Target, DUF1722 domain-containing protein from Gammaproteobacteria: MESLSECYFVEMMRILKIRATRKNHVNVLQHLQGFLKNDIDKEDKAELVETILQYREGLVPLIVPIVLMRHHFRRHPKPFVNNCKYLAPHPSELTLLNTL

Starting nanobody, numbered sequentially along the chain: QVQLVESGGGLVQAGGSLRLSCAASRRSSSIYGYAWFRQAPGKEREFVAKIFRKSGITTYGDSVKGRFTISRDNAEYLVYLQMDSLKPEDTAVYYCAAKDPRLGVDSWDRYDYWGQGTQVTVSS

All structures and binding outcomes were computed, and none was tested experimentally.

## Mutant 1: Y32S, T59H

Y32S with T59H greatly reduced predicted binding. In CDR1, Y32 had lain against target E43, A46, E47 and E50 and hydrogen-bonded to E50, whereas T59 in CDR2 only grazed the target. The mutant could not be placed reliably. Loss of the ring was a plausible cause, although neither substitution was tested alone.

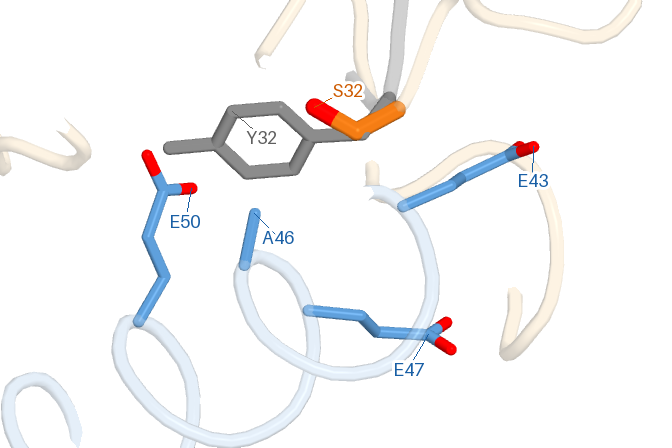
Y32S beside target E43, A46, E47 and E50, with the old side chain gray, the new one orange and target residues blue. Each close-up shows one of several predicted models, with close polar atoms joined by dashes; the text goes by what most predictions agree on, which may be fewer bonds.

## Mutant 2: K50D

The K50D mutant was predicted to bind far worse. This CDR2 lysine had formed a salt bridge with target E50. No dependable complex emerged with aspartate, which probably turned that attraction into repulsion.

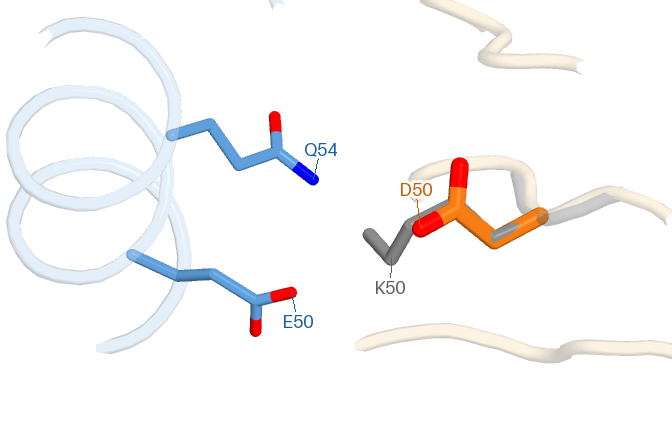
K50D overlaid on the parent pose, near target E50 and Q54.

## Mutant 3: F52V, P101S

Predicted binding fell sharply with F52V and P101S. F52 in CDR2 had covered target E47, E50 and Q54, and P101 in CDR3 had met target K42 and E43. The mutant's placement was uncertain, but lost packing or a looser CDR3 could have contributed.

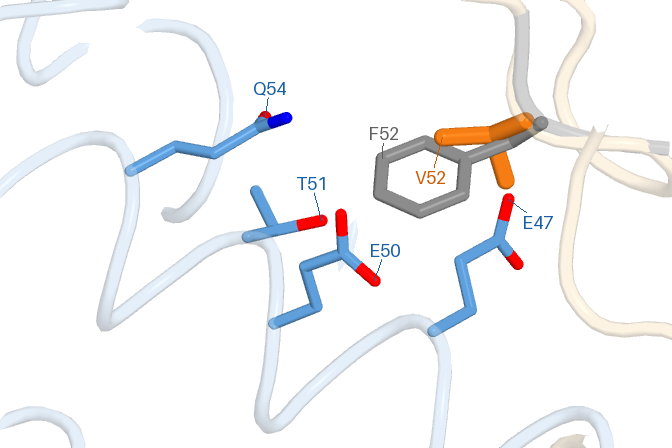
F52V overlaid on the parent pose, near target E47, E50, T51 and Q54.

## Mutant 4: Y32H, F52W

Together, Y32H and F52W reduced predicted binding. The nanobody adopted a different pose, in which H32 left target E43, A46 and E47, stayed against E50 and hydrogen-bonded to T51. The bulkier W52 exchanged target Q54 for A46. Keeping both positions aromatic was apparently not enough to preserve the fit.

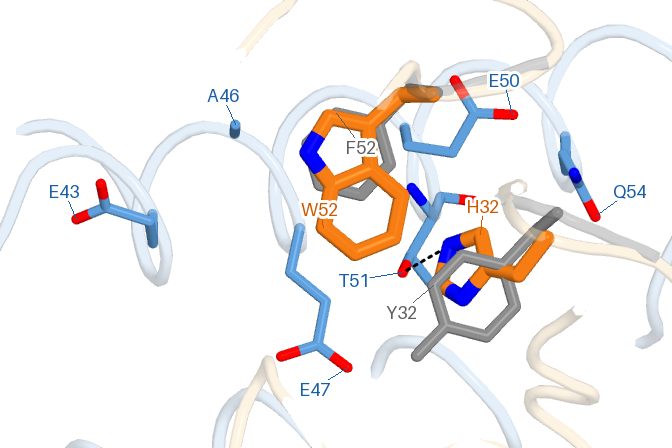
Y32H and F52W near target E47, E50 and T51, with the parent overlaid on the new pose.

## Mutant 5: K54R

K54R improved predicted binding. The CDR2 lysine had formed salt bridges with target D41 and D44 while resting against E43. Arginine kept these contacts and added a salt bridge to E43, probably because its broad guanidinium group could span the acidic cluster. This mutant became the parent sequence.

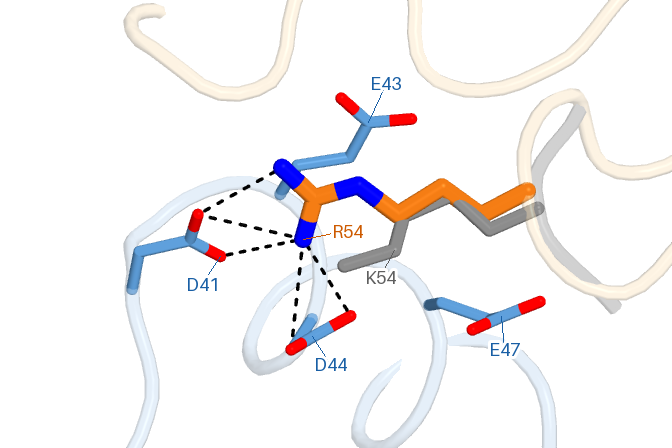
K54R beside target D41, E43, D44 and E47.

## Mutant 6: R54K, I57S, P101F

Combining R54K, I57S and P101F made predicted binding much worse. The substitutions undid the arginine gain, removed a hydrophobic CDR2 side chain from target V64, and put a large ring where proline had met target K42 and E43. Without a reliable complex, their effects could not be separated.

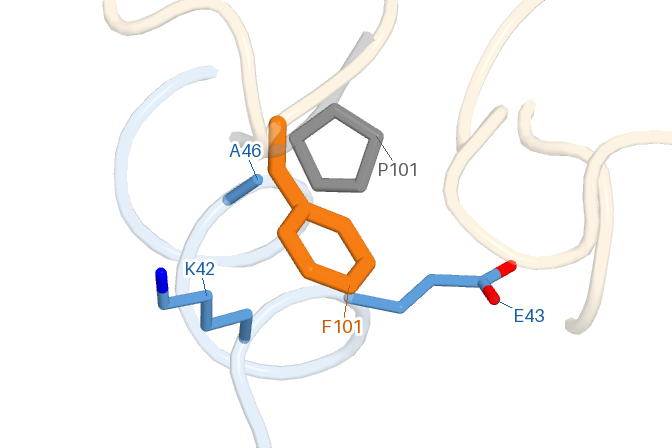
P101F overlaid on the parent pose, near target K42, E43 and A46.

## Mutant 7: S55K

With S55K, predicted binding was greatly reduced. S55 in CDR2 had held target E47 through backbone and side-chain hydrogen bonds. The mutant found no convincing orientation, suggesting that lysine, despite its complementary charge, was too long to replace this close polar contact.

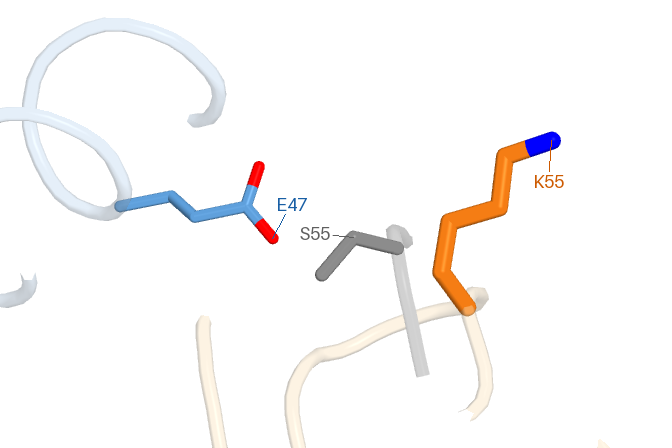
S55K overlaid on the parent pose, near target E47.

## Mutant 8: S55G, S107K, Y111V

The mutant carrying S55G, S107K and Y111V was predicted to bind far worse, and its position was unresolved. Glycine removed the hydroxyl that had bonded to target E47. In CDR3, S107 and Y111 had only brushed target L53 and E50, respectively, making S55G a plausible but unproven cause.

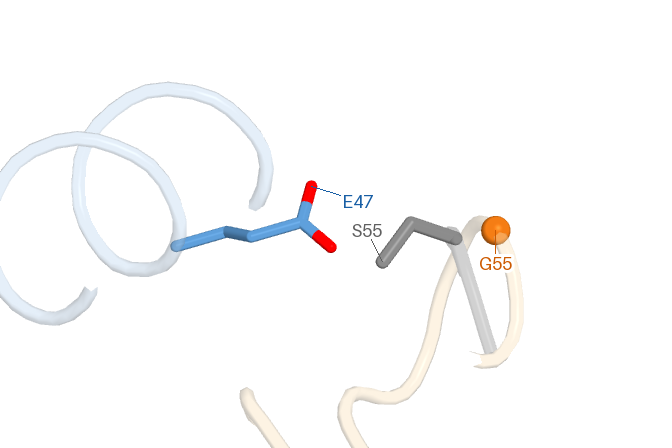
S55G overlaid on the parent pose, near target E47.

## Mutant 9: Y32F, F52L, W108L

Predicted binding improved with Y32F, F52L and W108L. F32 kept the ring's packing without the hydrogen bond to target E50, and L52 retained target E47 and E50 but released Q54. In CDR3, L108 kept target E50 and E57 and traded L59 for L53 and Q54.

Binder R53 and R54 also gained backbone hydrogen bonds to target E47, suggesting that the smaller side chains together let CDR2 settle closer to the helix. All three substitutions entered the parent sequence.

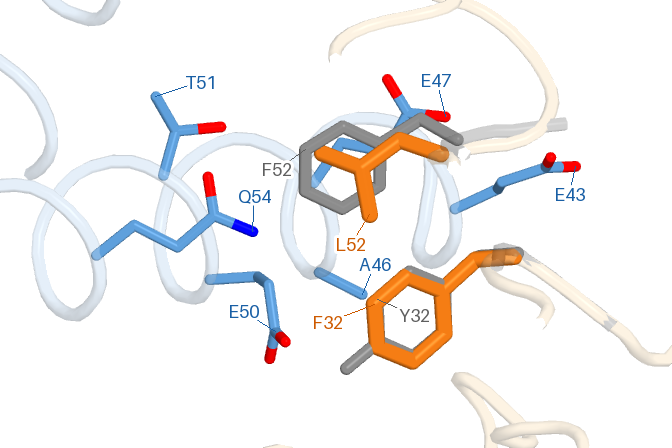
Y32F and F52L beside target E43, A46, E47, E50, T51 and Q54.

## Mutant 10: R54I

R54I reduced predicted binding. The salt bridges to target D41, E43 and D44 disappeared, and in a different pose I54 lay against target E50, L53, Q54 and L59. The positive charge had probably anchored CDR2 at the acidic cluster.

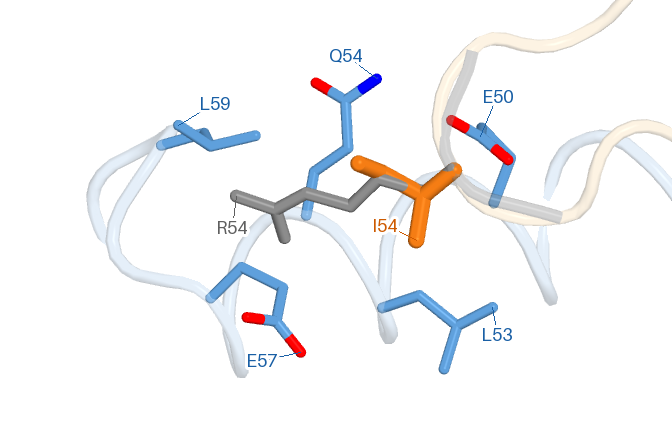
R54I near target E50, L53, Q54, E57 and L59, with the parent overlaid on the new pose.

## Mutant 11: F32Y, L52I

F32Y paired with L52I was predicted to bind much worse. Both parent residues had rested on target E47 and E50. An added hydroxyl or isoleucine's branch near the backbone may have spoiled that fit, but there was no trustworthy complex to show how.

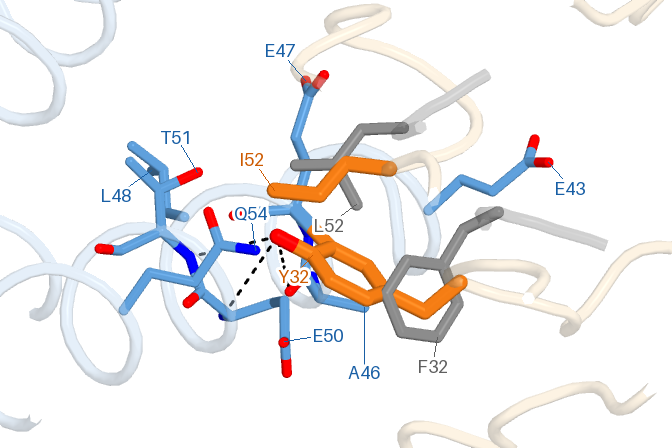
F32Y and L52I, with target residues including E43, A46, E47 and E50.

## Mutant 12: L108F

Predicted binding was reduced by L108F. Phenylalanine kept target Q54 and E57 and reached L59, but lost E50 and L53. Branched leucine appeared to fit this stretch of helix better than a flat ring.

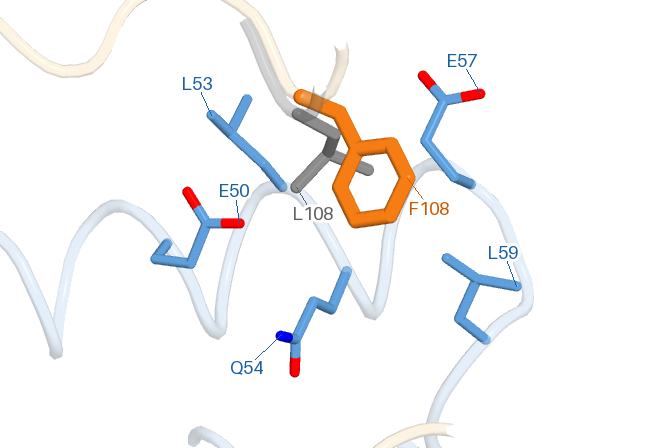
L108F beside target E50, L53, Q54, E57 and L59.

## Mutant 13: L52Y, I57N

L52Y and I57N together greatly reduced predicted binding. Y52 added a hydrogen bond to target E50, and N57 exchanged hydrophobic contact with target V64 for a hydrogen bond to E47. However, the pose shifted, and binder R53, R54 and S55 lost their backbone bonds to target E47. The new polar contacts apparently could not compensate.

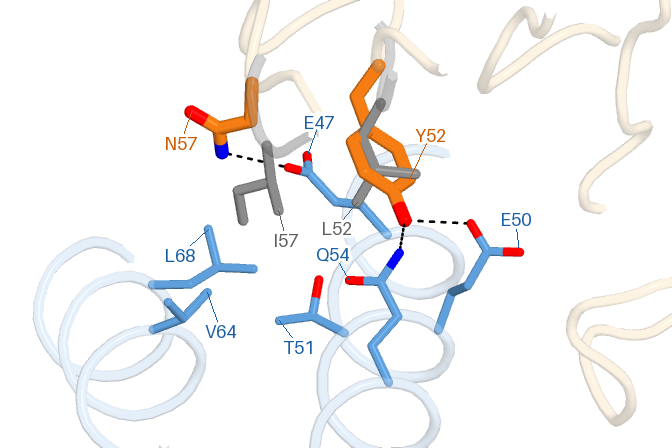
L52Y and I57N beside target E47, E50, T51, Q54, V64 and L68.

## Mutant 14: G33A, T59S

The mutant with G33A and T59S was predicted to bind better. Where threonine had made only glancing contact, S59 hydrogen-bonded to target Q54 and sat against target L59, although binder L52 lost contact with target E50. Position 33 in CDR1 had no stable target contact before or after, so any contribution was probably indirect, perhaps through loop stiffening. Both substitutions joined the parent sequence.

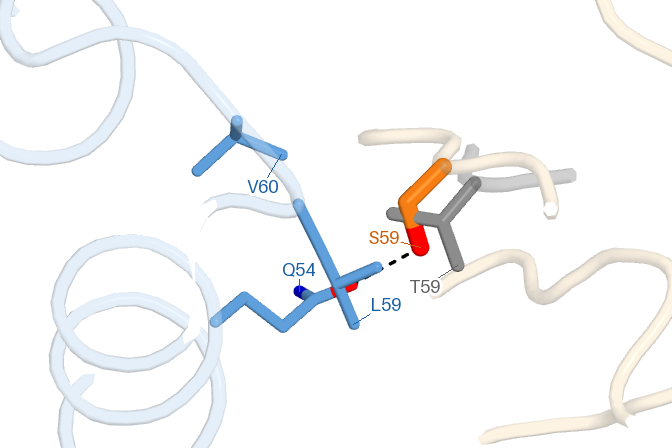
T59S beside target Q54, L59 and V60.

## Mutant 15: F32K, L52R, I57T

Predicted binding dropped steeply with F32K, L52R and I57T, and no credible complex was obtained. F32 had covered the target helix from E43 to E50, L52 had touched E47, and I57 had met V64 and L68. Charged and polar groups seemed poor replacements for this packing, even on an acidic target.

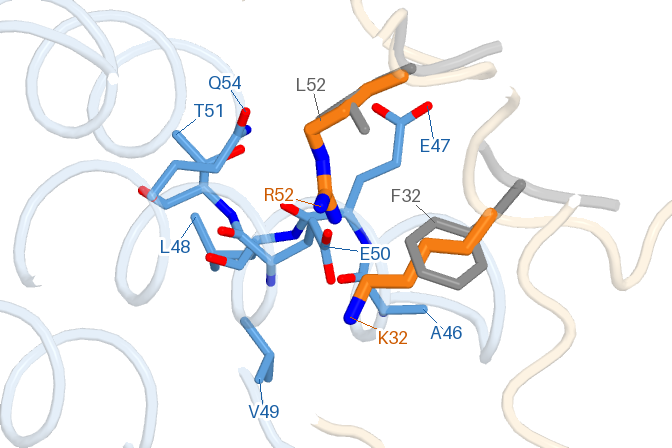
F32K and L52R overlaid on the parent pose, with target residues including A46, E47 and E50.

## Mutant 16: L108P

L108P left predicted binding greatly reduced and the pose undetermined. Proline probably could not reproduce leucine's reach across target E50, L53, Q54 and E57, and may also have distorted CDR3.

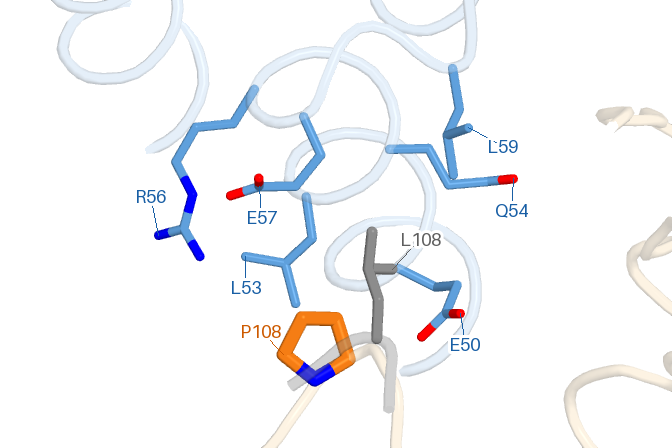
L108P overlaid on the parent pose, with target residues including E50, L53, Q54 and E57.

## Mutant 17: F32Y, L108Q

With F32Y and L108Q, the nanobody was predicted to bind far worse. Y32 kept target E43, A46 and E47 but lost E50, while polar Q108 made no lasting contact. Binder V105 also lost target V49 and E50, consistent with part of CDR3 lifting away. Neither substitution's share was isolated.

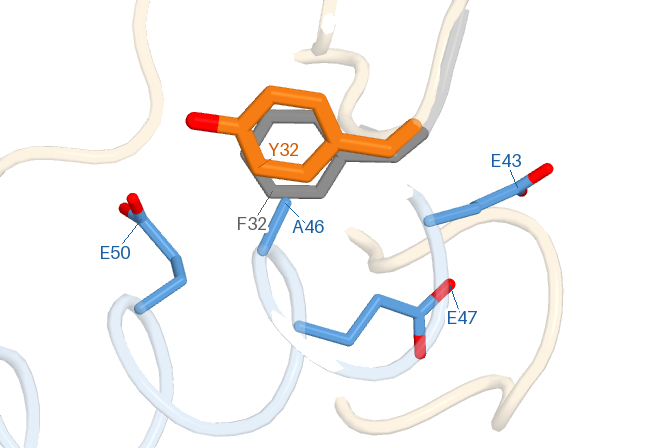
F32Y beside target E43, A46, E47 and E50.

## Mutant 18: S107K

S107K left predicted binding essentially unchanged and was not kept. Like serine, lysine only skimmed target L53. Binder P101 lost contact with target E43, and V105 and L108 with target E50, without evident cost. This tolerance suggested that S107K alone did not explain mutant 8, although the parent sequence differed.

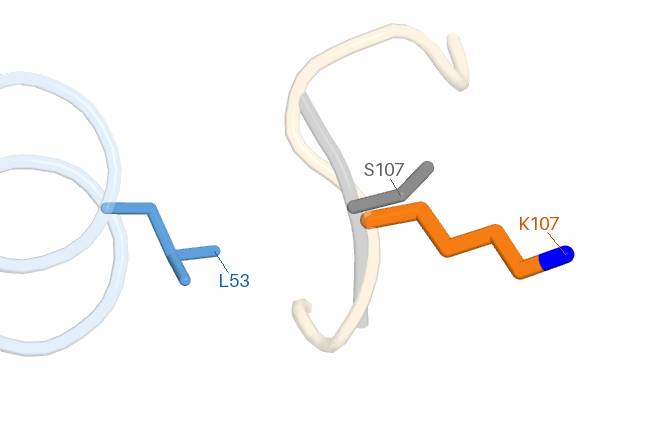
S107K beside target L53.

## Mutant 19: L52S

The L52S mutant was predicted to bind worse. Serine stayed against target E47 and hydrogen-bonded to it, and binder K50 gained contact with target Q54. As in mutant 13, however, binder R53, R54 and S55 lost their backbone bonds to target E47, suggesting that leucine helped position the loop.

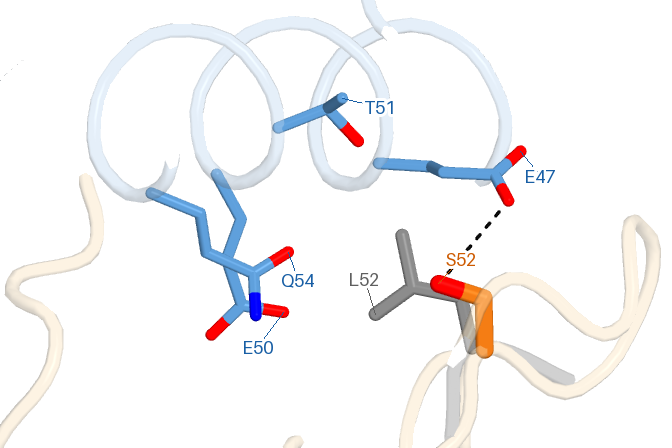
L52S beside target E47, E50, T51 and Q54.

## Final design and target preferences

Mutant 14 was the best overall and was predicted to bind far better than the starting nanobody, with a confidently modelled interface. It carried Y32F, G33A, F52L, K54R, T59S and W108L.

Final sequence: QVQLVESGGGLVQAGGSLRLSCAASRRSSSIFAYAWFRQAPGKEREFVAKILRRSGITSYGDSVKGRFTISRDNAEYLVYLQMDSLKPEDTAVYYCAAKDPRLGVDSLDRYDYWGQGTQVTVSS

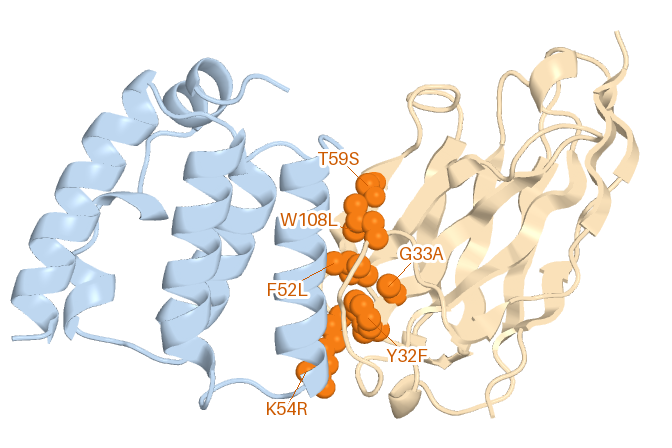
The final complex, with the target pale blue, the binder pale orange and side chains that differ from the start as orange spheres.

The predictions favored positive charge at specific sites along the target's acidic helix. Binder R54 bridged target D41, E43 and D44, binder R53 paired with E43, and binder K50 and K99 paired with target E50. Small hydroxyl side chains suited the close polar contacts, with S55 at target E47 and S59 at target Q54. The backbone bonds from binder residues 53 to 55 to target E47 appeared more valuable than new side-chain bonds nearby.

Around these contacts, the predictions favored closely fitted hydrophobic residues: phenylalanine at binder position 32, leucine at 52 and 108, and isoleucine at 57 against target V64 and L68, with binder P101 and V105 lining the helix. Evidence for positions 32, 33, 57, 59 and 101 came only from combined substitutions. The changes to avoid were charge reversal at 50, charge loss at 54, lysine at 55, a ring or proline at 108, and polar replacements for the hydrophobic contacts.